# Mutating a minibinder against an SH3b domain-containing protein

The target is an SH3b domain-containing protein from a Hyphomicrobiales bacterium.

Target sequence: MIRFFTYALFAAFVGMASPVFAAGEVTEGEPNSIEDLLGTSIADDTIEADVATTADDETKKILEIKKTGLPIPRFVSLKRNLVNVRTGPGETFGIMWTFTRRNLPVEIITEYDNWREIRDHFGEQGWVYGSLLSSERYALLNPWDDEGFFTMHKTRDENSNIVAKLEVGVLGQISECDGVWCQLTVETYKGYIKQEFLWGIYLGDNLK

Starting binder: MPRFVIGPPKTTPRVERDEDGNEVEILSQRITRVELDPDDPEERAVIEAIKEHARNGGESGKTILEVIEEVRRRFRR

Predicted starting complex, target first:
């Protein structure tokens, strides 16, 4: 069964026609300022067809959201020690698995209402309620391999002193990245590691 | 069948020597996935213990793996 046909498809774009789960919560979510809605398939103006004047406003709202919205995809982390991952964007969708560790990094790949479709480091995807995610940044050490050690250095220099070696799968908090090195904290250990060894930050990305 | 992603647990660093004889600290943690059958009484108890451990921040010092093993011991004689 294809999860995605499911919802990416319907939820978003039936917004006007079948706002059932629009779940009123959110359809009103952009209360005053929008929305009405959307410039592309938009209502109320949610429908593109309503185009002349209305499309212009909705296009601006969409553009403003794109200008001020957060990028997709992006890394976030779990805010709680119990985070259910569901087959679709809603509490009526079944739970596929549950994370039990706060701070694990996940990658948001789609947004719908207050729900986020995430991808974990195993490559599995599912939907999580947005309030269970945090913008705090964490990374896993090279989780695409089964074993290995990676060196945490005292400075952004591979010739600098070794603070510790980290095995595959170690979880740490990222405080900064310059595109090549990240400063990572693992329990009481703090130091620098190459970004290429981290799942939780894109290669070349800065993070302050 | 409910799946859970467990970990990583708190780890204790160990010390090893490098090629030059210098001491180096090694940090290890692992993430595991488990599938638990809620129709099995023991596994249901494990599911509930996992949820309680997560909600309470855990009992002092116990890892989630230790909590799971405590539950499983109760189902043995």
């Amino acid at each position: 069964m294809i999860r995605f046909f499911t919802y990416a498809l319907f939820a978003a774009f039936v917004g006007m026609a079948s706002p059932v789960f629009a779940a009123g919560e959110v359809t009103e979510g952009e209360p005053n300022s929008i929305e009405d809605l959307l410039g592309t398939s938009i209502a109320d103006d949610t429908i593109e067809a309503d185009v002349a004047t209305t499309a212009d406003d909705e296009t601006k709202k969409i553009l403003e959201i794109k200008k001020t919205g957060l990028p997709i995809p992006r890394f976030v982390s779990l805010k709680r020690n119990l985070v259910n991952v569901r087959t679709g964007p809603g509490e009526t969708f079944g739970i596929m698995w549950t994370f039990t560790r706060r701070n694990l990094p996940v990658e948001i790949i789609t947004e719908y209402d207050n729900w986020r479709e995430i991808r974990d480091h195993f490559g599995e995807q599912g939907w999580v309620y947005g309030s269970l995610l945090s913008s705090e940044r964490y990374a896993l050490l090279n989780p695409w391999d089964d074993e290995g050690f990676f060196t945490m250095h005292k400075t952004r220099d591979e010739n600098s002193n070794i603070v510790a070696k980290l095995e595959v799968g170690v979880l740490g908090q990222i405080s900064e990245c310059d595109g090549v090195w990240c400063q990572l904290t693992v329990e009481t250990y703090k130091g620098y590691i190459k970004q290429e060894f981290l799942w939780g930050i894109y290669l070349g990305d800065n993070l302050k | 069948m409910p799946r859970f992603v467990i970990g990583p647990p708190k780890t204790t660093p160990r010390v090893e020597r490098d090629e030059d004889g210098n001491e180096v600290e090694i940090l290890s943690q692992r993430i595991t996935r488990v599938e638990l059958d809620p129709d099995d009484p023991e596994e249901r108890a494990v599911i509930e213990a996992i949820k309680e451990h997560a909600r309470n921040g855990g009992e002092s010092g116990k890892t989630i793996l230790e909590v799971i093993e405590e539950v499983r011991r109760r189902f043995r004689r």

All structures and binding outcomes here come from a computer model's assessment of the interface, not from measurement.

## Round 1: S28Y

Binder S28, in strand 3, hydrogen-bonds to the target's E167 and rests against it. What happens when tyrosine takes its place?

Prediction: Binding is greatly diminished, and the parent is kept. The model cannot place the variant with confidence, so its contacts are unknown. A large ring probably does not fit where the small serine meets the glutamate.

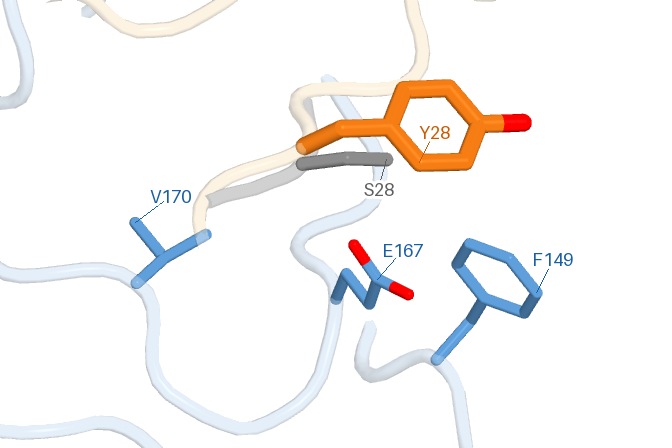
S28Y beside target F149, E167 and V170, with the old side chain gray, the new one orange and target residues blue. The close-ups each come from a single predicted structure, whose polar contacts are dashed; some don't hold up in repeat predictions, and the text doesn't count them.

## Round 2: I6N/P13M

Binder I6, in strand 1, leans on target T100, while P13, in strand 2, lies against target Y189. How do asparagine and methionine fare here?

Prediction: Affinity falls sharply, with no reliable binding arrangement, and the parent stays. Losing a nonpolar contact or proline's rigidity could be responsible, but the two cannot be separated.

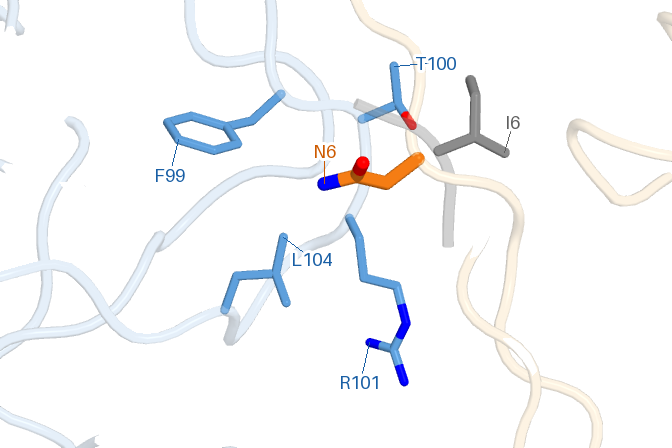
I6N near target F99, T100, R101 and L104, with the variant overlaid on the parent's pose.

## Round 3: L27F/I31R

Both positions lie in binder strand 3. L27 nestles among target A164, L166, V186 and Y189, and pairs its backbone with K165 and E167. I31 touches target H121, F122 and L140. What do a ring and a positive charge do?

Prediction: The pair is strongly deleterious and is dropped. No dependable pose emerges. Phenylalanine may crowd the leucine's site, or arginine may bring charge into largely nonpolar surroundings.

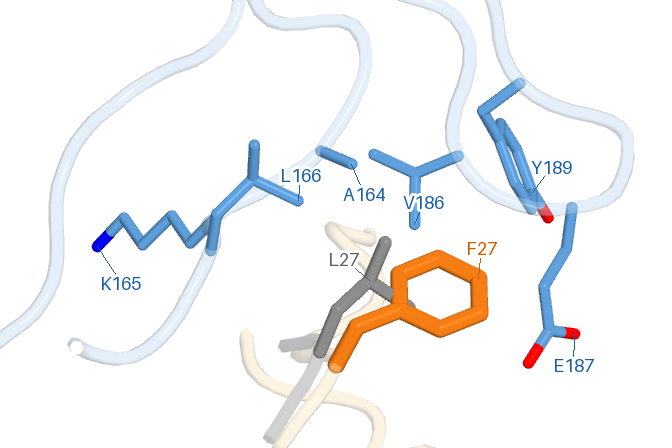
L27F among target A164, K165, L166, V186, E187 and Y189.

## Round 4: K51Y

Binder K51, in helix 1, has no lasting contact with the target. Does a tyrosine change anything?

Prediction: Affinity increases, and K51Y joins the parent. The pose shifts, and Y51 meets target P31, N32, S33, L37 and L82. Binder P2, P38 and R44 also pick up contacts, with target L37, L38 and I34 respectively. The broad ring plausibly offers a packing surface that the flexible, charged lysine does not.

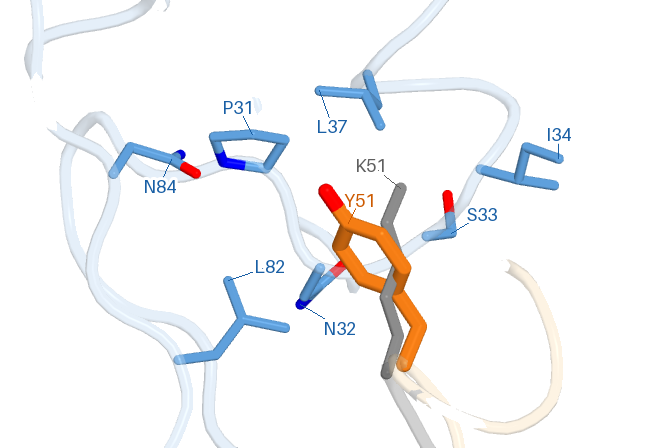
K51Y near target P31, N32, S33, L37 and L82, with the old binder overlaid on the new pose.

## Round 5: P9D/T11A

These positions share a binder loop. P9 makes no consistent contact, while T11 packs against target E187 and hydrogen-bonds to it through both backbone and side chain. What follows from aspartate and alanine?

Prediction: Binding improves, and both mutations carry forward. D9 only grazes target R101. A11 retains the packing and backbone bond to E187, so the threonine hydroxyl seems dispensable. As the pose moves, binder I6, R44 and R55 lose contacts. A negative charge near R101 may help, but the contacts do not clearly explain the gain.

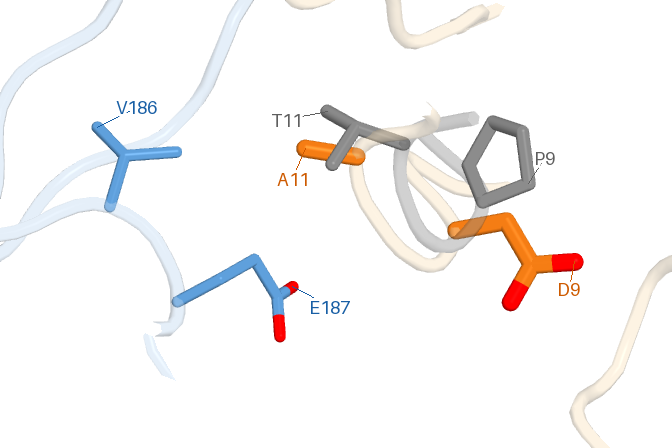
The P9D/T11A variant near target V186 and E187.

## Round 6: E25T

In strand 3, binder E25 pairs its backbone with target K165, and both packs against and hydrogen-bonds to Y189. How does the shorter, uncharged threonine compare?

Prediction: The mutation is neutral, so the parent stands. T25 gives up the hydrogen bond to Y189 but keeps the packing and backbone pairing, and adds contact with target A164. Binder G7 also gains a backbone bond to target T100. The glutamate's own hydrogen bond appears replaceable.

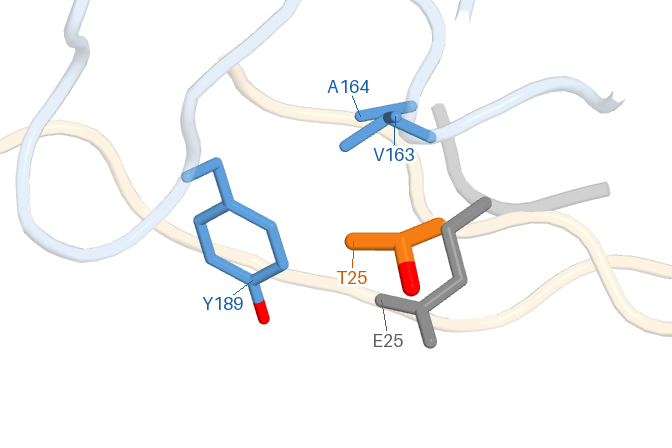
E25T beside target V163, A164 and Y189.

## Round 7: E35D

Binder E35, further along strand 3, does not regularly touch the target. Does shortening it matter?

Prediction: Affinity is essentially unchanged, and E35 remains. D35 likewise stays clear of the target, although binder K10 gains contact with target E187. Keeping the same charge away from the interface probably changes little.

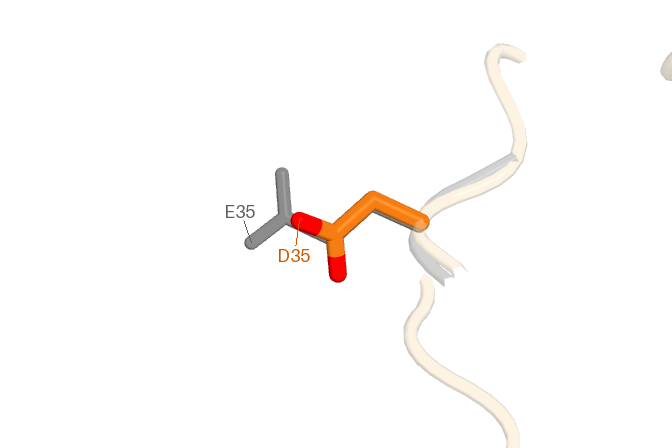
E35D, with the old binder overlaid on the new pose and no target residue close enough to draw.

## Round 8: D9M/V24A

The binder's loop residue D9 brushes target R101, and V24, in strand 3, rests on target K165. What is the effect of methionine and alanine?

Prediction: Together they impair binding and are set aside. In a shifted pose, M9 has no stable partner, while A24 still reaches K165. The cost might come from removing the charge near R101, or from alanine's smaller surface and weaker preference for strands.

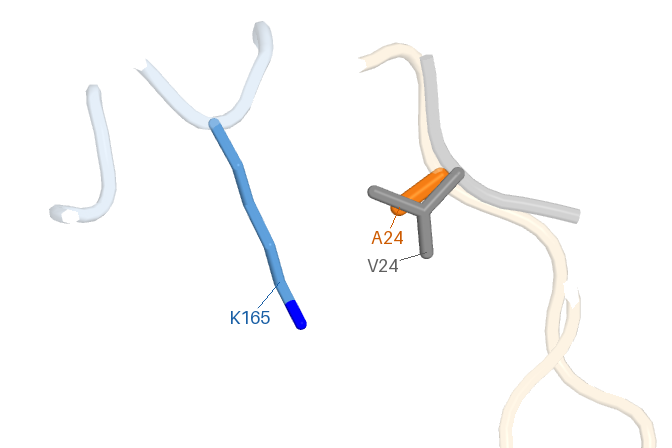
V24A beside target K165, with the old binder overlaid on the new pose.

## Round 9: F4Q/E25L

Binder F4, in strand 1, lies across target T98 and T100. E25 engages target K165 and Y189 as before. How do glutamine and leucine perform?

Prediction: Affinity decreases steeply, and the parent is retained. Q4 hardly reaches either threonine, the pose changes, and binder R14 loses its salt bridge to target E167. L25 makes the same contacts as the tolerated T25. Loss of the aromatic ring is therefore the likelier cause, though F4Q is not tested alone.

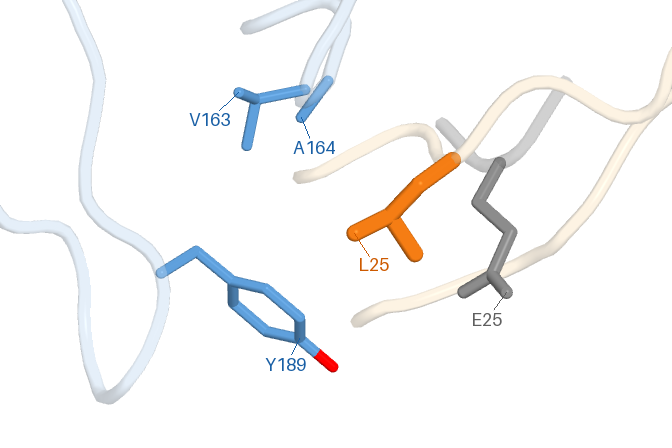
E25L beside target V163, A164 and Y189, with the old binder overlaid on the new pose.

## Round 10: R3N/R55L

Binder R3, in strand 1, forms a salt bridge with target E124, hydrogen-bonds to the M96 backbone, lies on W97 and pairs with T98. R55, in helix 1, just skims target V14. What happens when both arginines are replaced?

Prediction: Binding is diminished, so neither mutation is adopted. N3 holds on to W97 and T98 but loses E124 and M96, and L55 has no regular contact. New contacts from binder R33 to target W97 and D120 do not compensate. Asparagine, short and uncharged, probably cannot stand in for R3, though R55L may contribute.

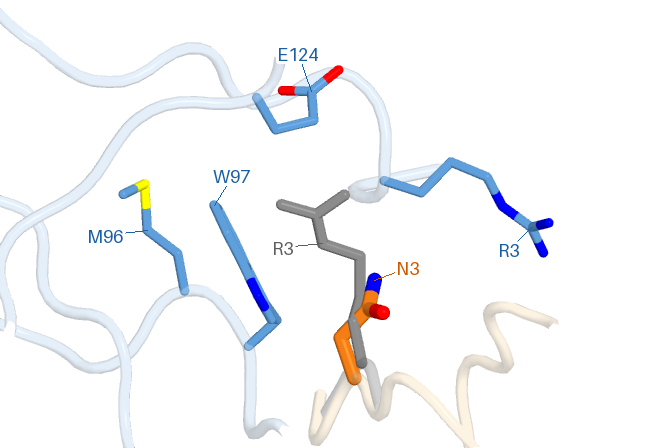
Binder mutation R3N near the target's R3, M96, W97 and E124.

## Round 11: D39E/H53N

Neither binder D39, in a loop, nor H53, in helix 1, has a persistent target contact. What comes of glutamate and asparagine?

Prediction: The pair is neutral and the parent continues. Neither new residue engages the target, which likely explains the lack of effect.

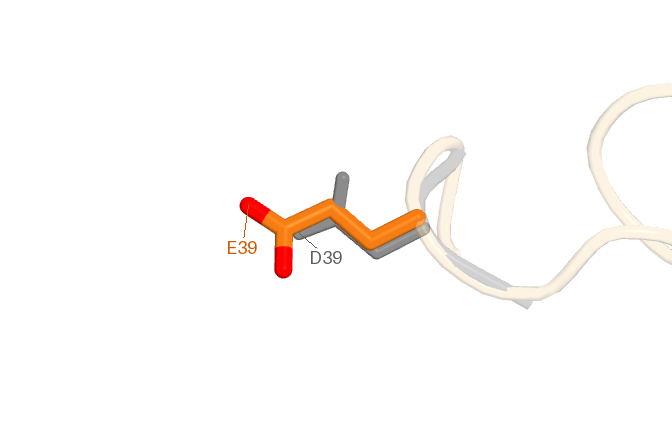
D39E, with the old binder overlaid on the new pose and no target residue near enough to show.

## Round 12: P2V/P8D

Binder P2, in strand 1, now touches target Y7. The loop residue P8 packs against target R101, L104 and L171, with a backbone hydrogen bond to R101. How does the binder respond to exchanging both prolines?

Prediction: The mutations boost binding and enter the parent. V2 has no firm contact, and D8 keeps only the backbone bond. In the altered pose, binder D9 gains a backbone bond to R101, K10 meets target E187 and I50 meets T100, while I31 leaves H121. A more flexible, acidic loop may settle better beside R101, but neither mutation can be credited alone.

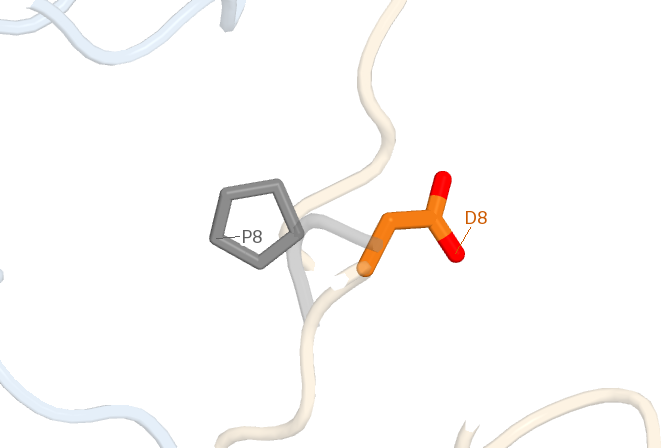
P8D, with the old binder overlaid on the new pose and no target residue within drawing range.

## Round 13: E25I/E35Q

In binder strand 3, E25 still contacts target K165 and Y189, and E35 has no steady partner. What does removing both charges do?

Prediction: Affinity stays about level, and the parent is unchanged. The pose shifts, with I25 packing on target A164 and Y189 and pairing with K165, while Q35 remains unengaged. As with threonine, strand pairing and packing seem sufficient at position 25.

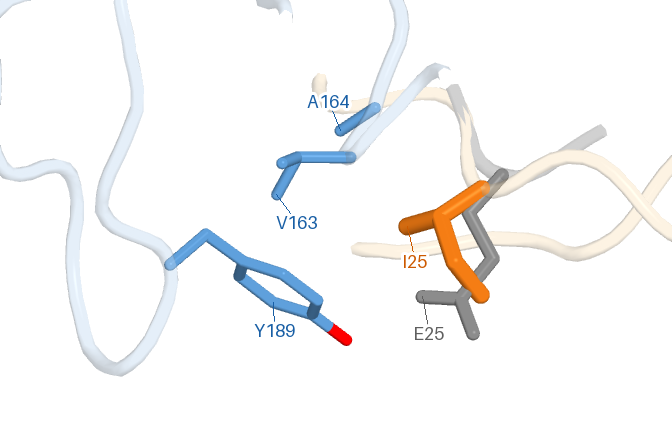
E25I next to target V163, A164 and Y189.

## Round 14: K10R/T32L

Binder K10, in the loop, lies against target E187, and T32, in strand 3, touches the target's F4. How do arginine and leucine compare?

Prediction: Binding is little affected, and the pair is not taken up. The pose moves, but R10 preserves the E187 contact, presumably because it is also long and positive. L32 merely grazes target F122, suggesting this position contributes little.

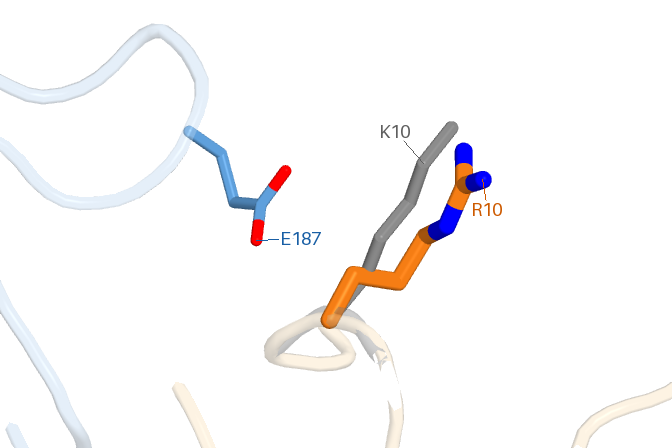
K10R beside target E187.

## Round 15: R14H/I68R

Binder R14, in strand 2, forms a salt bridge with target E167. I68, in helix 2, has no sustained target contact. What results from histidine and arginine?

Prediction: The pair is deleterious, and the parent is kept. The pose shifts, H14 scarcely reaches E167, and R68 finds no partner. The shorter, mostly uncharged histidine probably cannot replace the salt bridge, although I68R might also disturb the binder's fold.

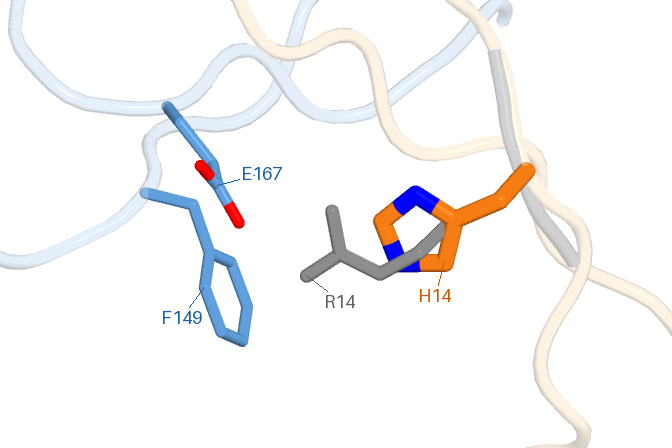
R14H near target F149 and E167.

## What this target wants

The best design is the parent from round 12, carrying P2V/P8D/P9D/T11A/K51Y. It has a confidently modelled interface and is predicted to bind far better than the starting binder.

Final binder: MVRFVIGDDKATPRVERDEDGNEVEILSQRITRVELDPDDPEERAVIEAIYEHARNGGESGKTILEVIEEVRRRFRR

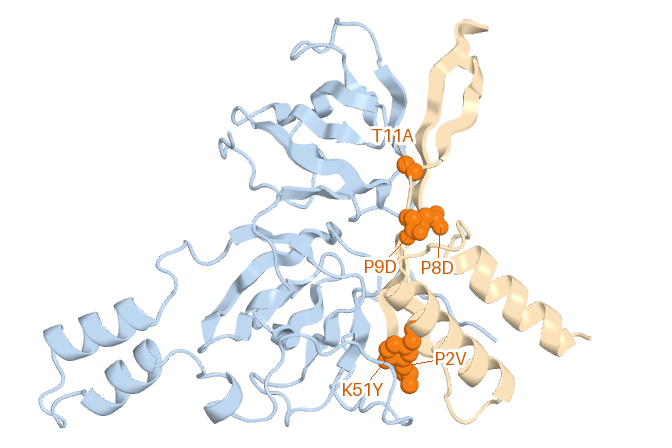
The final complex, with the target pale blue, the binder pale orange and side chains that differ from the start as orange spheres.

The predictions favor a binder that pairs with two target strands: binder R3 and V5 with target T98 and T100, and binder E25 and L27 with target K165 and E167. Along these strands they favor a small polar residue at 28 and, judging from paired mutations, an aromatic ring at 4, leucine at 27 and a nonpolar residue at 31. Arginines at 3 and 14 supply the length and charge to reach target E124 and E167.

In the binder loop, the favored combination is D8 and D9 near target R101, with A11 by E187. Tyrosine at 51 is the only gain traced to a single mutation. It packs on target L82 and on a region near the target's N-terminus, where its partners vary with the pose and are F21 and G24 in the final model.

Position 25 tolerates threonine or isoleucine, and the tested changes at 10, 32, 35, 39 and 53 make little predicted difference. The predictions argue most directly against bulk at 28. More tentatively, they disfavor a ring at 27, charge at 31, a polar residue at 4, the I6N/P13M and D9M/V24A pairs, and giving up either arginine's salt bridge.